# IraD/Gp25-like domain-containing protein: questions for a nanobody binder

Target, the IraD/Gp25-like domain-containing protein: MDKNFLGNGVNYPFSFSKGIVKSSEGDDLIAQSIMQILSTRKGERVMRPDYGCGINELVFEANNTALATQFEFLVQDAIGKFEPRVELTSVRVEKDAHNGNQLNICLEYIVKAVNSSRNLVYPFYLQGTSS
Starting nanobody, numbered sequentially along the chain: DVQLVESGGGSVQAGGSLRLSCAASGRTFSINAFAWFRQAPGKEREFVVAIRRSDGITSYADSVKGRFTISVDNAKDTVYLQMNSLKPEDTAVYYCAANGLRRNGPNGNSYWGLGTQVTVSS

In silico complex, binder last:
């Protein structure tokens, strides 16, 4: 845990200790790139209109198992297209046990340059509830 | 790797039906899901439907629910899209897609066909 991740998918885990900040910069940048891809709506970047992930068009959808399969396709498509330094080994999208508006996008991937396995959980929040 | 070849596109009047096919070849054991996407002229490619190979779980875009049905013949590595009650707004190039995850194994990449044109006249 303290090695790479906070577990909520928003921030790369604290991977530097006092005095040895540079040893994990490559891994930090890759995780940040993945999170940026997942959080960017296609068309949001004027000069890169296809950049991003199609899940961001689905914030008003009902949280069901059919949506999870759609998310898995959209996530694999986006990361495969925009983050070539990794190879995804697993994408699973699961409803959160406690928050009915939350899907957890659970990624396993290999950082190609160092042949090292990594995990990332990106929480995605649907907007179609009681507000 | 994996190659996807679509067929079955064509022209039809509104209210009509078409059945698209997508034959997968190559390292098809690595595929864990198939999907159809479509792209109308001047629009970005949009999701239509997906199916997970292992259990047949499907997800449809709202615009096609009740009219389109996806199915898979795992023995032939072929996915089908039955399109009924077609509307002019269904006019697009339809792309077959397959996802798998790879690292020293069969997964990790998305694959796309070249597409097949569907035209619905009113």
């Amino acid at each position: 845990m303290d090695k790479n991740f906070l577990g909520n998918g928003v921030n790369y885990p604290f991977s530097f200790s006092k005095g040895i900040v540079k040893s994990s910069e490559g891994d930090d940048l890759i995780a940040q790139s993945i999170m940026q891809i997942l959080s960017t709506r296609k068309g949001e970047r004027v000069m890169r209109p296809d950049y991003g992930c199609g899940i961001n068009e689905l914030v008003f959808e009902a949280n069901n198992t059919a949506l999870a399969t759609q998310f898995e396709f959209l996530v694999q498509d986006a990361i495969g297209k925009f983050e070539p330094r990794v190879e995804l080994t697993s994408v699973r999208v699961e409803k959160d046990a406690h928050n009915g508006n939350q899907l957890n996008i659970c990624l396993e991937y290999i950082v190609k340059a160092v042949n090292s396995s990594r995990n990332l959980v990106y929480p995605f929040y649907l907007q179609g509830t009681s507000s | 790797d994996v190659q996807l070849v679509e067929s079955g596109g064509g022209s039809v009047q509104a209210g009509g039906s078409l059945r698209l096919s997508c034959a997968a070849s190559g390292r098809t054991f690595s595929i864990n899901a198939f999907a159809w996407f479509r792209q109308a002229p001047g629009k970005e490619r949009e999701f239509v439907v997906a199916i997970r190979r292992s259990d047949g779980i499907t997800s449809y875009a709202d615009s096609v629910k009740g009219r389109f049905t996806i199915s898979v013949d795992n023995a032939k590595d072929t996915v089908y899209l039955q399109m009924n009650s077609l509307k002019p707004e269904d006019t697009a190039v339809y792309y077959c897609a397959a996802n798998g995850l790879r690292r020293n194994g069969p997964n990790g990449n998305s694959y796309w066909g070249l597409g097949t044109q569907v035209t619905v006249s009113s």

Every structure and every binding outcome here comes from computation; nothing has been measured.

## Trial 1: Phe34Ala

Q: Phe34 sits in the binder's first CDR loop, where it makes only slight contact with the target's Phe73. What happens when this large aromatic ring is cut back to a methyl group by the mutation Phe34Ala?

A: Predicted affinity increases, and Ala34 enters the running best. The new side chain still only grazes Phe73, so the difference shows up elsewhere. The binder shifts on the target: its Phe37 now packs against Asp77 and its Ile57 against Thr65, while Asn99 no longer packs on Gln76. A likely reason is that the smaller residue leaves room for this resettling.

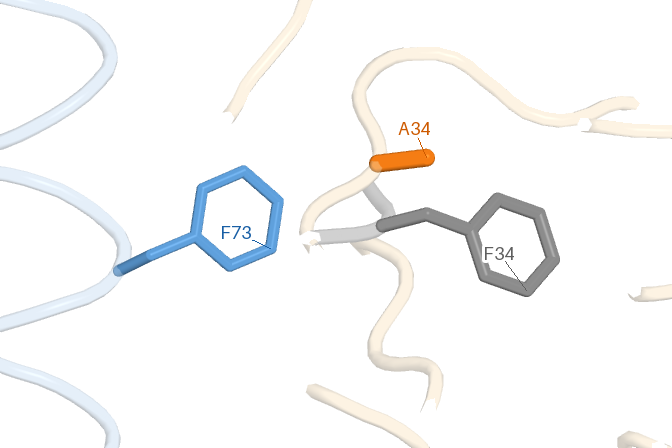
Close-up of Phe34Ala beside the target's Phe73, with the old side chain in gray, the new one in orange and the target in blue. The close-ups each come from a single predicted structure, whose polar contacts are dashed; a bond that most other predictions lack is treated as absent in the text.

## Trial 2: Ile57Thr with Asn109Phe

Q: Two loops change together. In CDR2, the binder's Ile57 packs on the target's Thr65 and Ala66; in CDR3, Asn109 packs on Thr89. How does the pair Ile57Thr and Asn109Phe fare?

A: A large predicted loss follows, and the running best stays as it is. The model no longer settles on a dependable placement of the binder, so no new contacts can be read. Perhaps the bulky, nonpolar ring at 109 is hard to fit where a smaller polar residue sat, but the two mutations cannot be separated here.

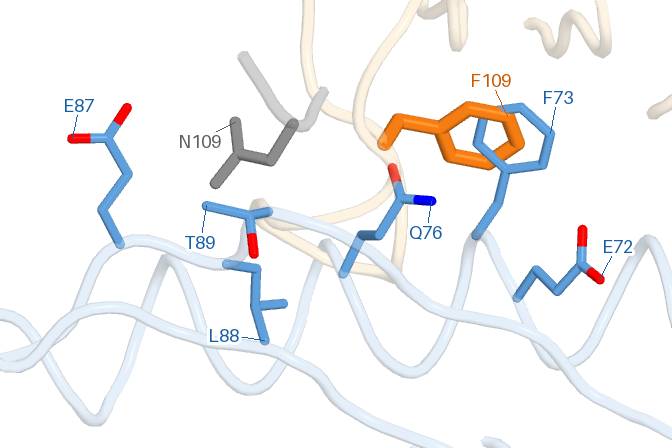
Close-up of Asn109Phe laid onto the earlier design's pose, near the target's Phe73, Leu88 and Thr89.

## Trial 3: Gly108Ile

Q: Gly108, in CDR3, has no side chain and lightly touches the target's Glu87, Leu88 and Thr89. What does a branched, nonpolar side chain do here, through Gly108Ile?

A: It ranks much lower, and Gly108 is kept. Once again the predicted complex is too uncertain for its contacts to be described. Ile adds considerable bulk right beside the target, and a plausible reading is that this version of the loop has no space for it.

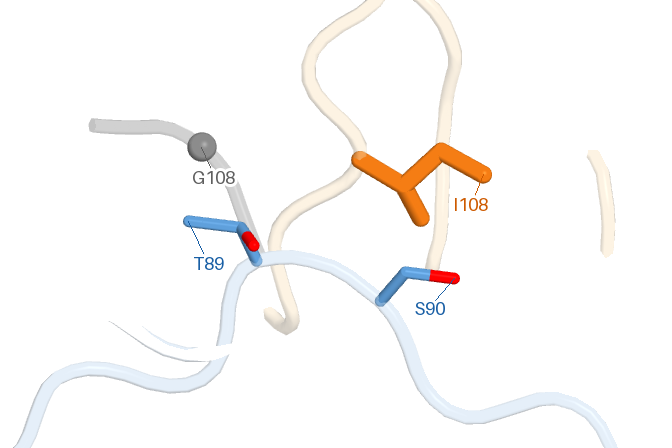
Close-up of Gly108Ile laid onto the earlier design's pose, near the target's Thr89 and Ser90.

## Trial 4: Ala34Phe with Asn109Tyr

Q: Suppose the aromatic ring returns at position 34 while another arrives at 109. Ala34 lightly touches the target's Phe73, and Asn109 packs on Thr89. What do Ala34Phe and Asn109Tyr do together?

A: The pair is predicted to be strongly deleterious, so neither mutation is carried forward. No reliable placement emerges. Tyr carries a polar hydroxyl that Phe lacks, yet the outcome resembles that of the earlier pair containing Phe109. Size at 109 is therefore a reasonable suspect, though Phe34 may share the blame.

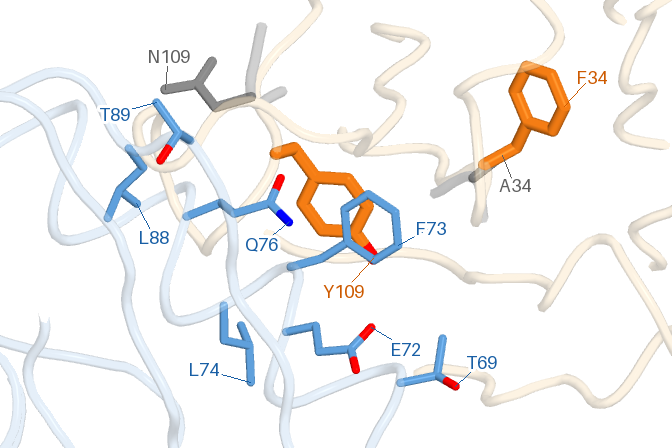
Close-up of Asn109Tyr and Ala34Phe laid onto the earlier design's pose, near the target's Phe73, Leu88 and Thr89.

## Trial 5: Ile57Ser with Ser110Ile

Q: Here a nonpolar residue becomes polar and a polar one becomes nonpolar. The binder's Ile57 packs on the target's Thr65 and Ala66, while Ser110, in CDR3, packs on Gln76 and hydrogen-bonds to it. What comes of Ile57Ser plus Ser110Ile?

A: Predicted affinity increases, and both mutations join the running best. Ser57 keeps its packing on Ala66. Ile110 gives up the hydrogen bond but packs on both Phe73 and Gln76. There are costs: Ala50 and Asn99 stop packing on Phe73, and Asn99 loses a hydrogen bond to Gln76. Nonpolar contact between Ile110 and the Phe73 ring may help pay for them, but the gain belongs to the pair.

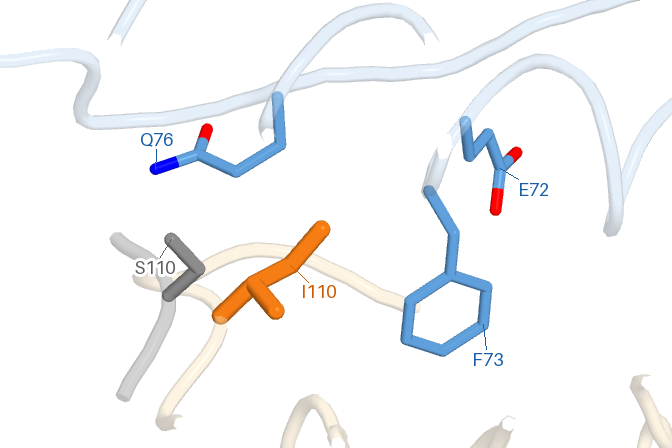
Close-up of Ser110Ile near the target's Glu72, Phe73 and Gln76.

## Trial 6: Asp55Asn

Q: Asp55 lies in CDR2 and lightly touches the target's Thr65. Asp55Asn keeps nearly the same size and removes the negative charge. Does that matter?

A: Yes: it ranks lower, and Asp55 stays. The result is instructive because Asn55 actually gains a hydrogen bond to Thr65. Meanwhile, the binder's Trp112 stops packing on the target's Asp77. That lost packing may outweigh the new bond, although the contacts do not show how a change at 55 would cause it.

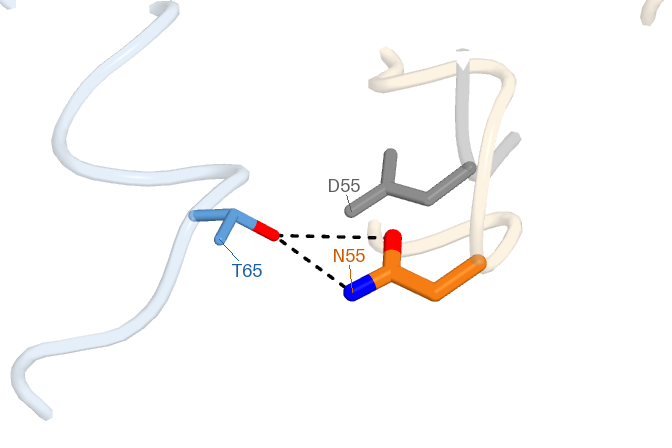
Close-up of Asp55Asn near the target's Thr65.

## Trial 7: Ile110Val

Q: Ile110 now packs on the target's Phe73 and Gln76. Ile110Val trims a single carbon from this side chain. How much can one carbon be worth?

A: A great deal, according to the model: the predicted loss is large, and Ile110 remains. Val110 still packs on the same two target residues. It offers a little less nonpolar surface, which fits the direction of the change, but the listed contacts do not explain its size.

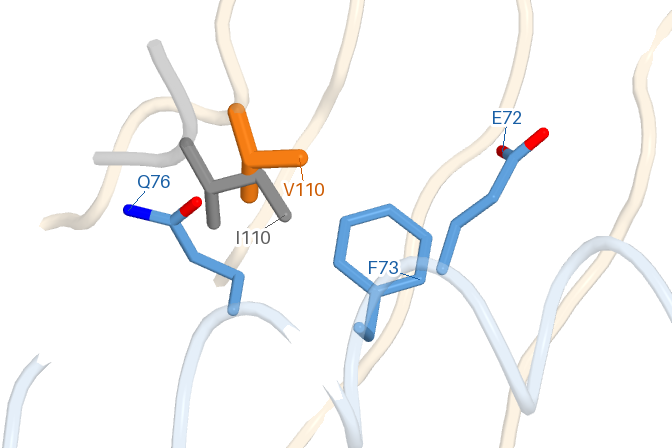
Close-up of Ile110Val near the target's Glu72, Phe73 and Gln76.

## Trial 8: Thr58Tyr with Ser59His

Q: Two neighbors at the end of CDR2 both grow. The binder's Thr58 lightly touches the target's Ala66; Ser59 packs on Ala66 and Gln70 and hydrogen-bonds to Gln70. What do Thr58Tyr and Ser59His bring?

A: Predicted affinity decreases sharply, leaving the running best unchanged. The binder's position becomes too uncertain to say what Tyr58 or His59 touches. Two larger rings may crowd a spot that suits small side chains, but this trial alone cannot say which one does the harm.

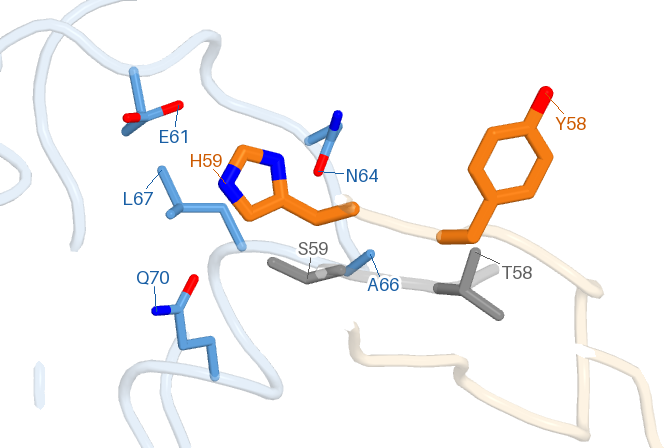
Close-up of Ser59His and Thr58Tyr near the target's Ala66, Leu67 and Gln70.

## Trial 9: Ser59Leu

Q: Now position 59 changes alone. Ser59 still packs on the target's Ala66 and Gln70 and holds its hydrogen bond to Gln70. What if a nonpolar side chain takes over, as in Ser59Leu?

A: The mutation is predicted to be highly deleterious, and Ser59 is retained. No trustworthy set of new contacts is available. Leu is larger than Ser, and its side chain cannot hydrogen-bond, so it probably forfeits the link to Gln70 while demanding more room.

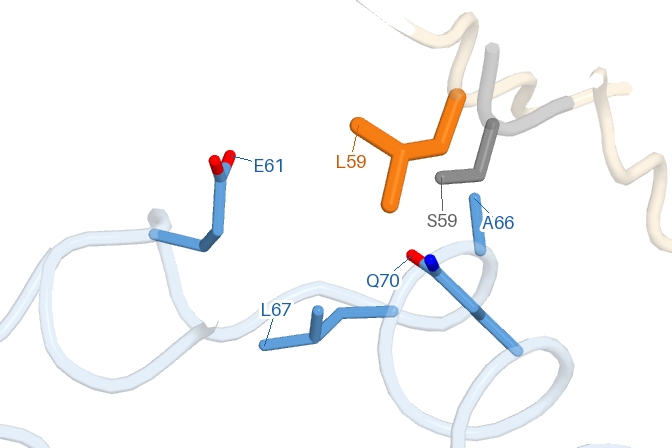
Close-up of Ser59Leu near the target's Ala66, Leu67 and Gln70.

## Trial 10: Asp55Tyr with Ser57Thr

Q: Back in CDR2, the binder's Asp55 lightly touches the target's Thr65, and Ser57 packs on Ala66. What happens when Asp55Tyr and Ser57Thr are made together?

A: This pair ranks far lower and is dropped. The model gives no dependable pose for it. Tyr55 replaces a small charged group with a large neutral ring, a drastic swap that may account for much of the loss. Thr57 adds only one methyl group, but its own share remains unknown.

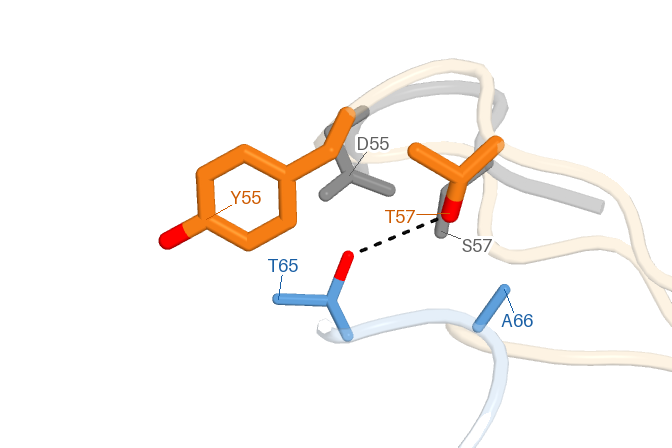
Close-up of Ser57Thr and Asp55Tyr near the target's Thr65 and Ala66.

## Trial 11: Gly108Val

Q: Position 108 comes up again, now with Ser57 and Ile110 in place. Gly108 lightly touches the target's Thr89 and Ser90. What does Gly108Val do?

A: It is predicted to be beneficial, and Val108 enters the running best. The contacts hardly advertise this: Val108 only brushes Thr89, and Ile110 no longer packs on Phe73. They do not explain the gain. Val is one carbon smaller than the Ile tried earlier, which may help it fit, but the surrounding design has also changed, so the comparison is not clean.

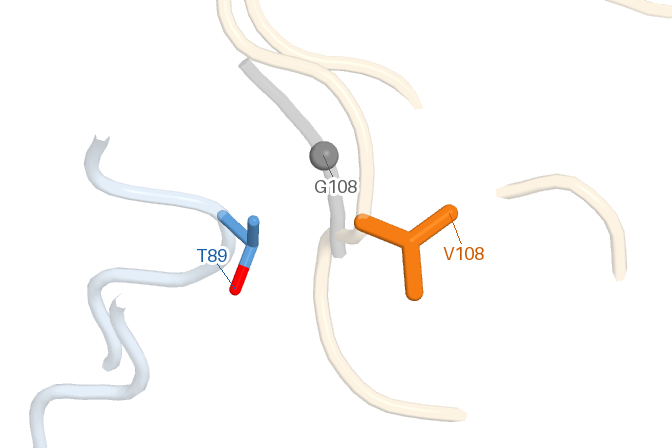
Close-up of Gly108Val near the target's Thr89.

## Trial 12: Arg103Tyr

Q: Arg103 lies in CDR3 and, in the running best, has no lasting contact with the target. Does Arg103Tyr, which exchanges a positive charge for an aromatic ring, change anything?

A: Hardly: the mutation is predicted to be neutral, and Arg103 is kept. Tyr103 finds no steady target contact either. With no contact to lose and none gained, a flat result makes sense.

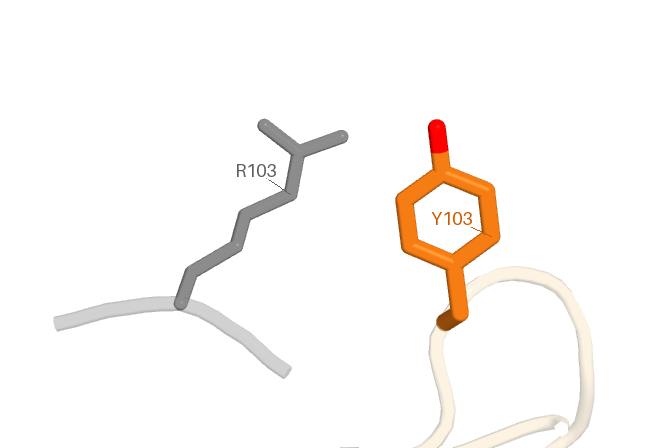
Close-up of Arg103Tyr with the old binder laid onto the new pose, where no target residue is close enough to be drawn.

## Trial 13: Thr58Tyr with Asn99His

Q: Tyr58 returns with a different partner. The binder's Thr58 lightly touches the target's Ala66, while Asn99, in CDR3, lightly touches Glu72, Phe73 and Gln76. What do Thr58Tyr and Asn99His achieve?

A: The model predicts a large loss, so both original residues stay. Tyr58 still meets Ala66 only lightly. His99 packs more firmly on Glu72 and Phe73 but no longer reaches Gln76. Losing the polar Asn beside Gln76 may hurt, yet the contacts do not account for so steep a fall, nor do they divide it between the two mutations.

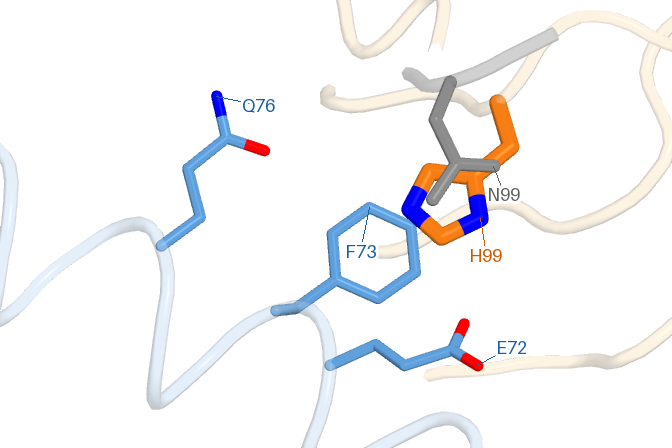
Close-up of Asn99His near the target's Glu72, Phe73 and Gln76.

## Trial 14: Ala34Phe with Pro106Gly

Q: Phe34 is tried once more, this time with a change in CDR3. Ala34 lightly touches the target's Phe73; Pro106 has no steady target contact. How do Ala34Phe and Pro106Gly rank?

A: They rank lower, and the running best holds. Phe34 touches Phe73 no more firmly than Ala34 does, and Gly106 still makes no steady contact. Elsewhere, the binder's Lys65 forms a salt bridge with the target's Glu61, and Asn99 hydrogen-bonds to Gln76. Against that, binder Asp62 now lies near the like-charged Glu61, and three packing contacts vanish: Phe37 with Asp77, Arg52 with Thr69, and Ala97 with Phe73. Those losses may outweigh the gains, whichever mutation causes them.

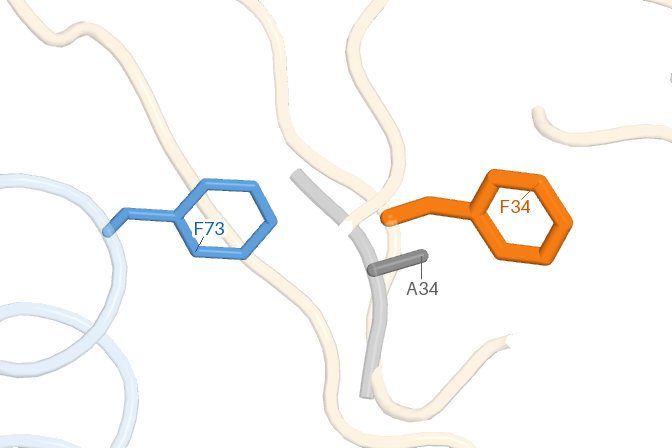
Close-up of Ala34Phe near the target's Phe73.

## Trial 15: Ala98Met with Asn109Asp

Q: Two CDR3 positions change. The binder's Ala98 lightly touches the target's Phe73, and Asn109 lightly touches Thr89. What is the effect of Ala98Met and Asn109Asp?

A: Predicted affinity increases, and both mutations are carried forward. Met98 still only skims Phe73. At 109, a backbone-to-backbone hydrogen bond now joins Asp109 to Thr89. Val108 and Ile110 pack on Thr89 too, and Asn99 hydrogen-bonds to Gln76, while Arg52 stops packing on Thr69. Closer contact along Thr89 is a likely source of the gain. The new bond at 109 does not involve the Asp side chain, however, so the benefit cannot be pinned on its charge, or on either mutation alone.

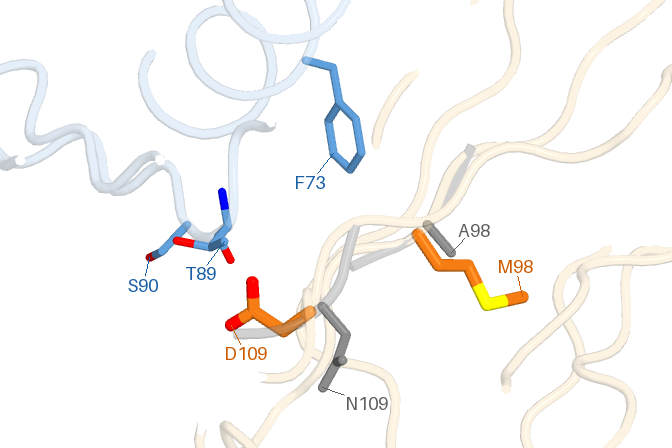
Close-up of Asn109Asp and Ala98Met near the target's Phe73, Thr89 and Ser90.

## The overall best

This last running best is the overall best. It carries Phe34Ala, Ile57Ser, Ala98Met, Gly108Val, Asn109Asp and Ser110Ile, and its predicted gain over the starting nanobody is large.

Final nanobody: DVQLVESGGGSVQAGGSLRLSCAASGRTFSINAAAWFRQAPGKEREFVVAIRRSDGSTSYADSVKGRFTISVDNAKDTVYLQMNSLKPEDTAVYYCAMNGLRRNGPNVDIYWGLGTQVTVSS

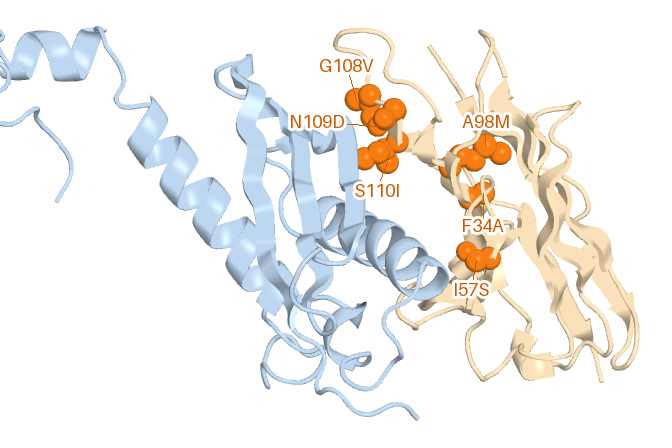
The whole final complex, with the target in pale blue, the binder in pale orange and the side chains that differ from the start as orange spheres.

## What this target wants from a binder

Q: Which binder positions carry the predicted interface, and what does each need?

A: The target's Phe73 is the hub. Small residues at 33, 35, 50 and 97 pack on it alongside Phe37, and Phe47 covers nearby Gln70 and Leu74. None of these was mutated, so they describe the model rather than a tested rule. At 34, the predictions favor Ala over Phe, most clearly in the one trial where that position changes alone.

In CDR2, keep 59 small and able to hydrogen-bond to Gln70; Leu fails there by itself, and His fails in a pair. Ser57 sits well against Thr65 and Ala66, though its benefit arrived together with Ile110. Asp55 is preferred over Asn, and Tyr55 fares badly in a pair. Tyr58 appears only in losing pairs, so it is suspect rather than condemned.

In CDR3, position 110 favors Ile, which finally packs on Gln76, Leu88, Thr89 and Ser90; even Val is predicted to be much worse. Val suits 108 in the later design, whereas Ile fails in an earlier one. At 109, avoid large aromatics, with the caution that both were tested in pairs; Asp succeeds alongside Met98. Asn99 is worth keeping for its hydrogen bond to Gln76, while 103 tolerates change.

Charge also has a place: Arg45 pairs with the target's Asp77, Arg52 with Glu72, and Glu44 with Lys42, although Glu44 also lies near the like-charged Asp50. Overall, the predictions favor compact side chains around Phe73, a polar CDR2 edge, and a nonpolar CDR3 along Thr89. They also warn that an added contact is no guarantee of a better rank.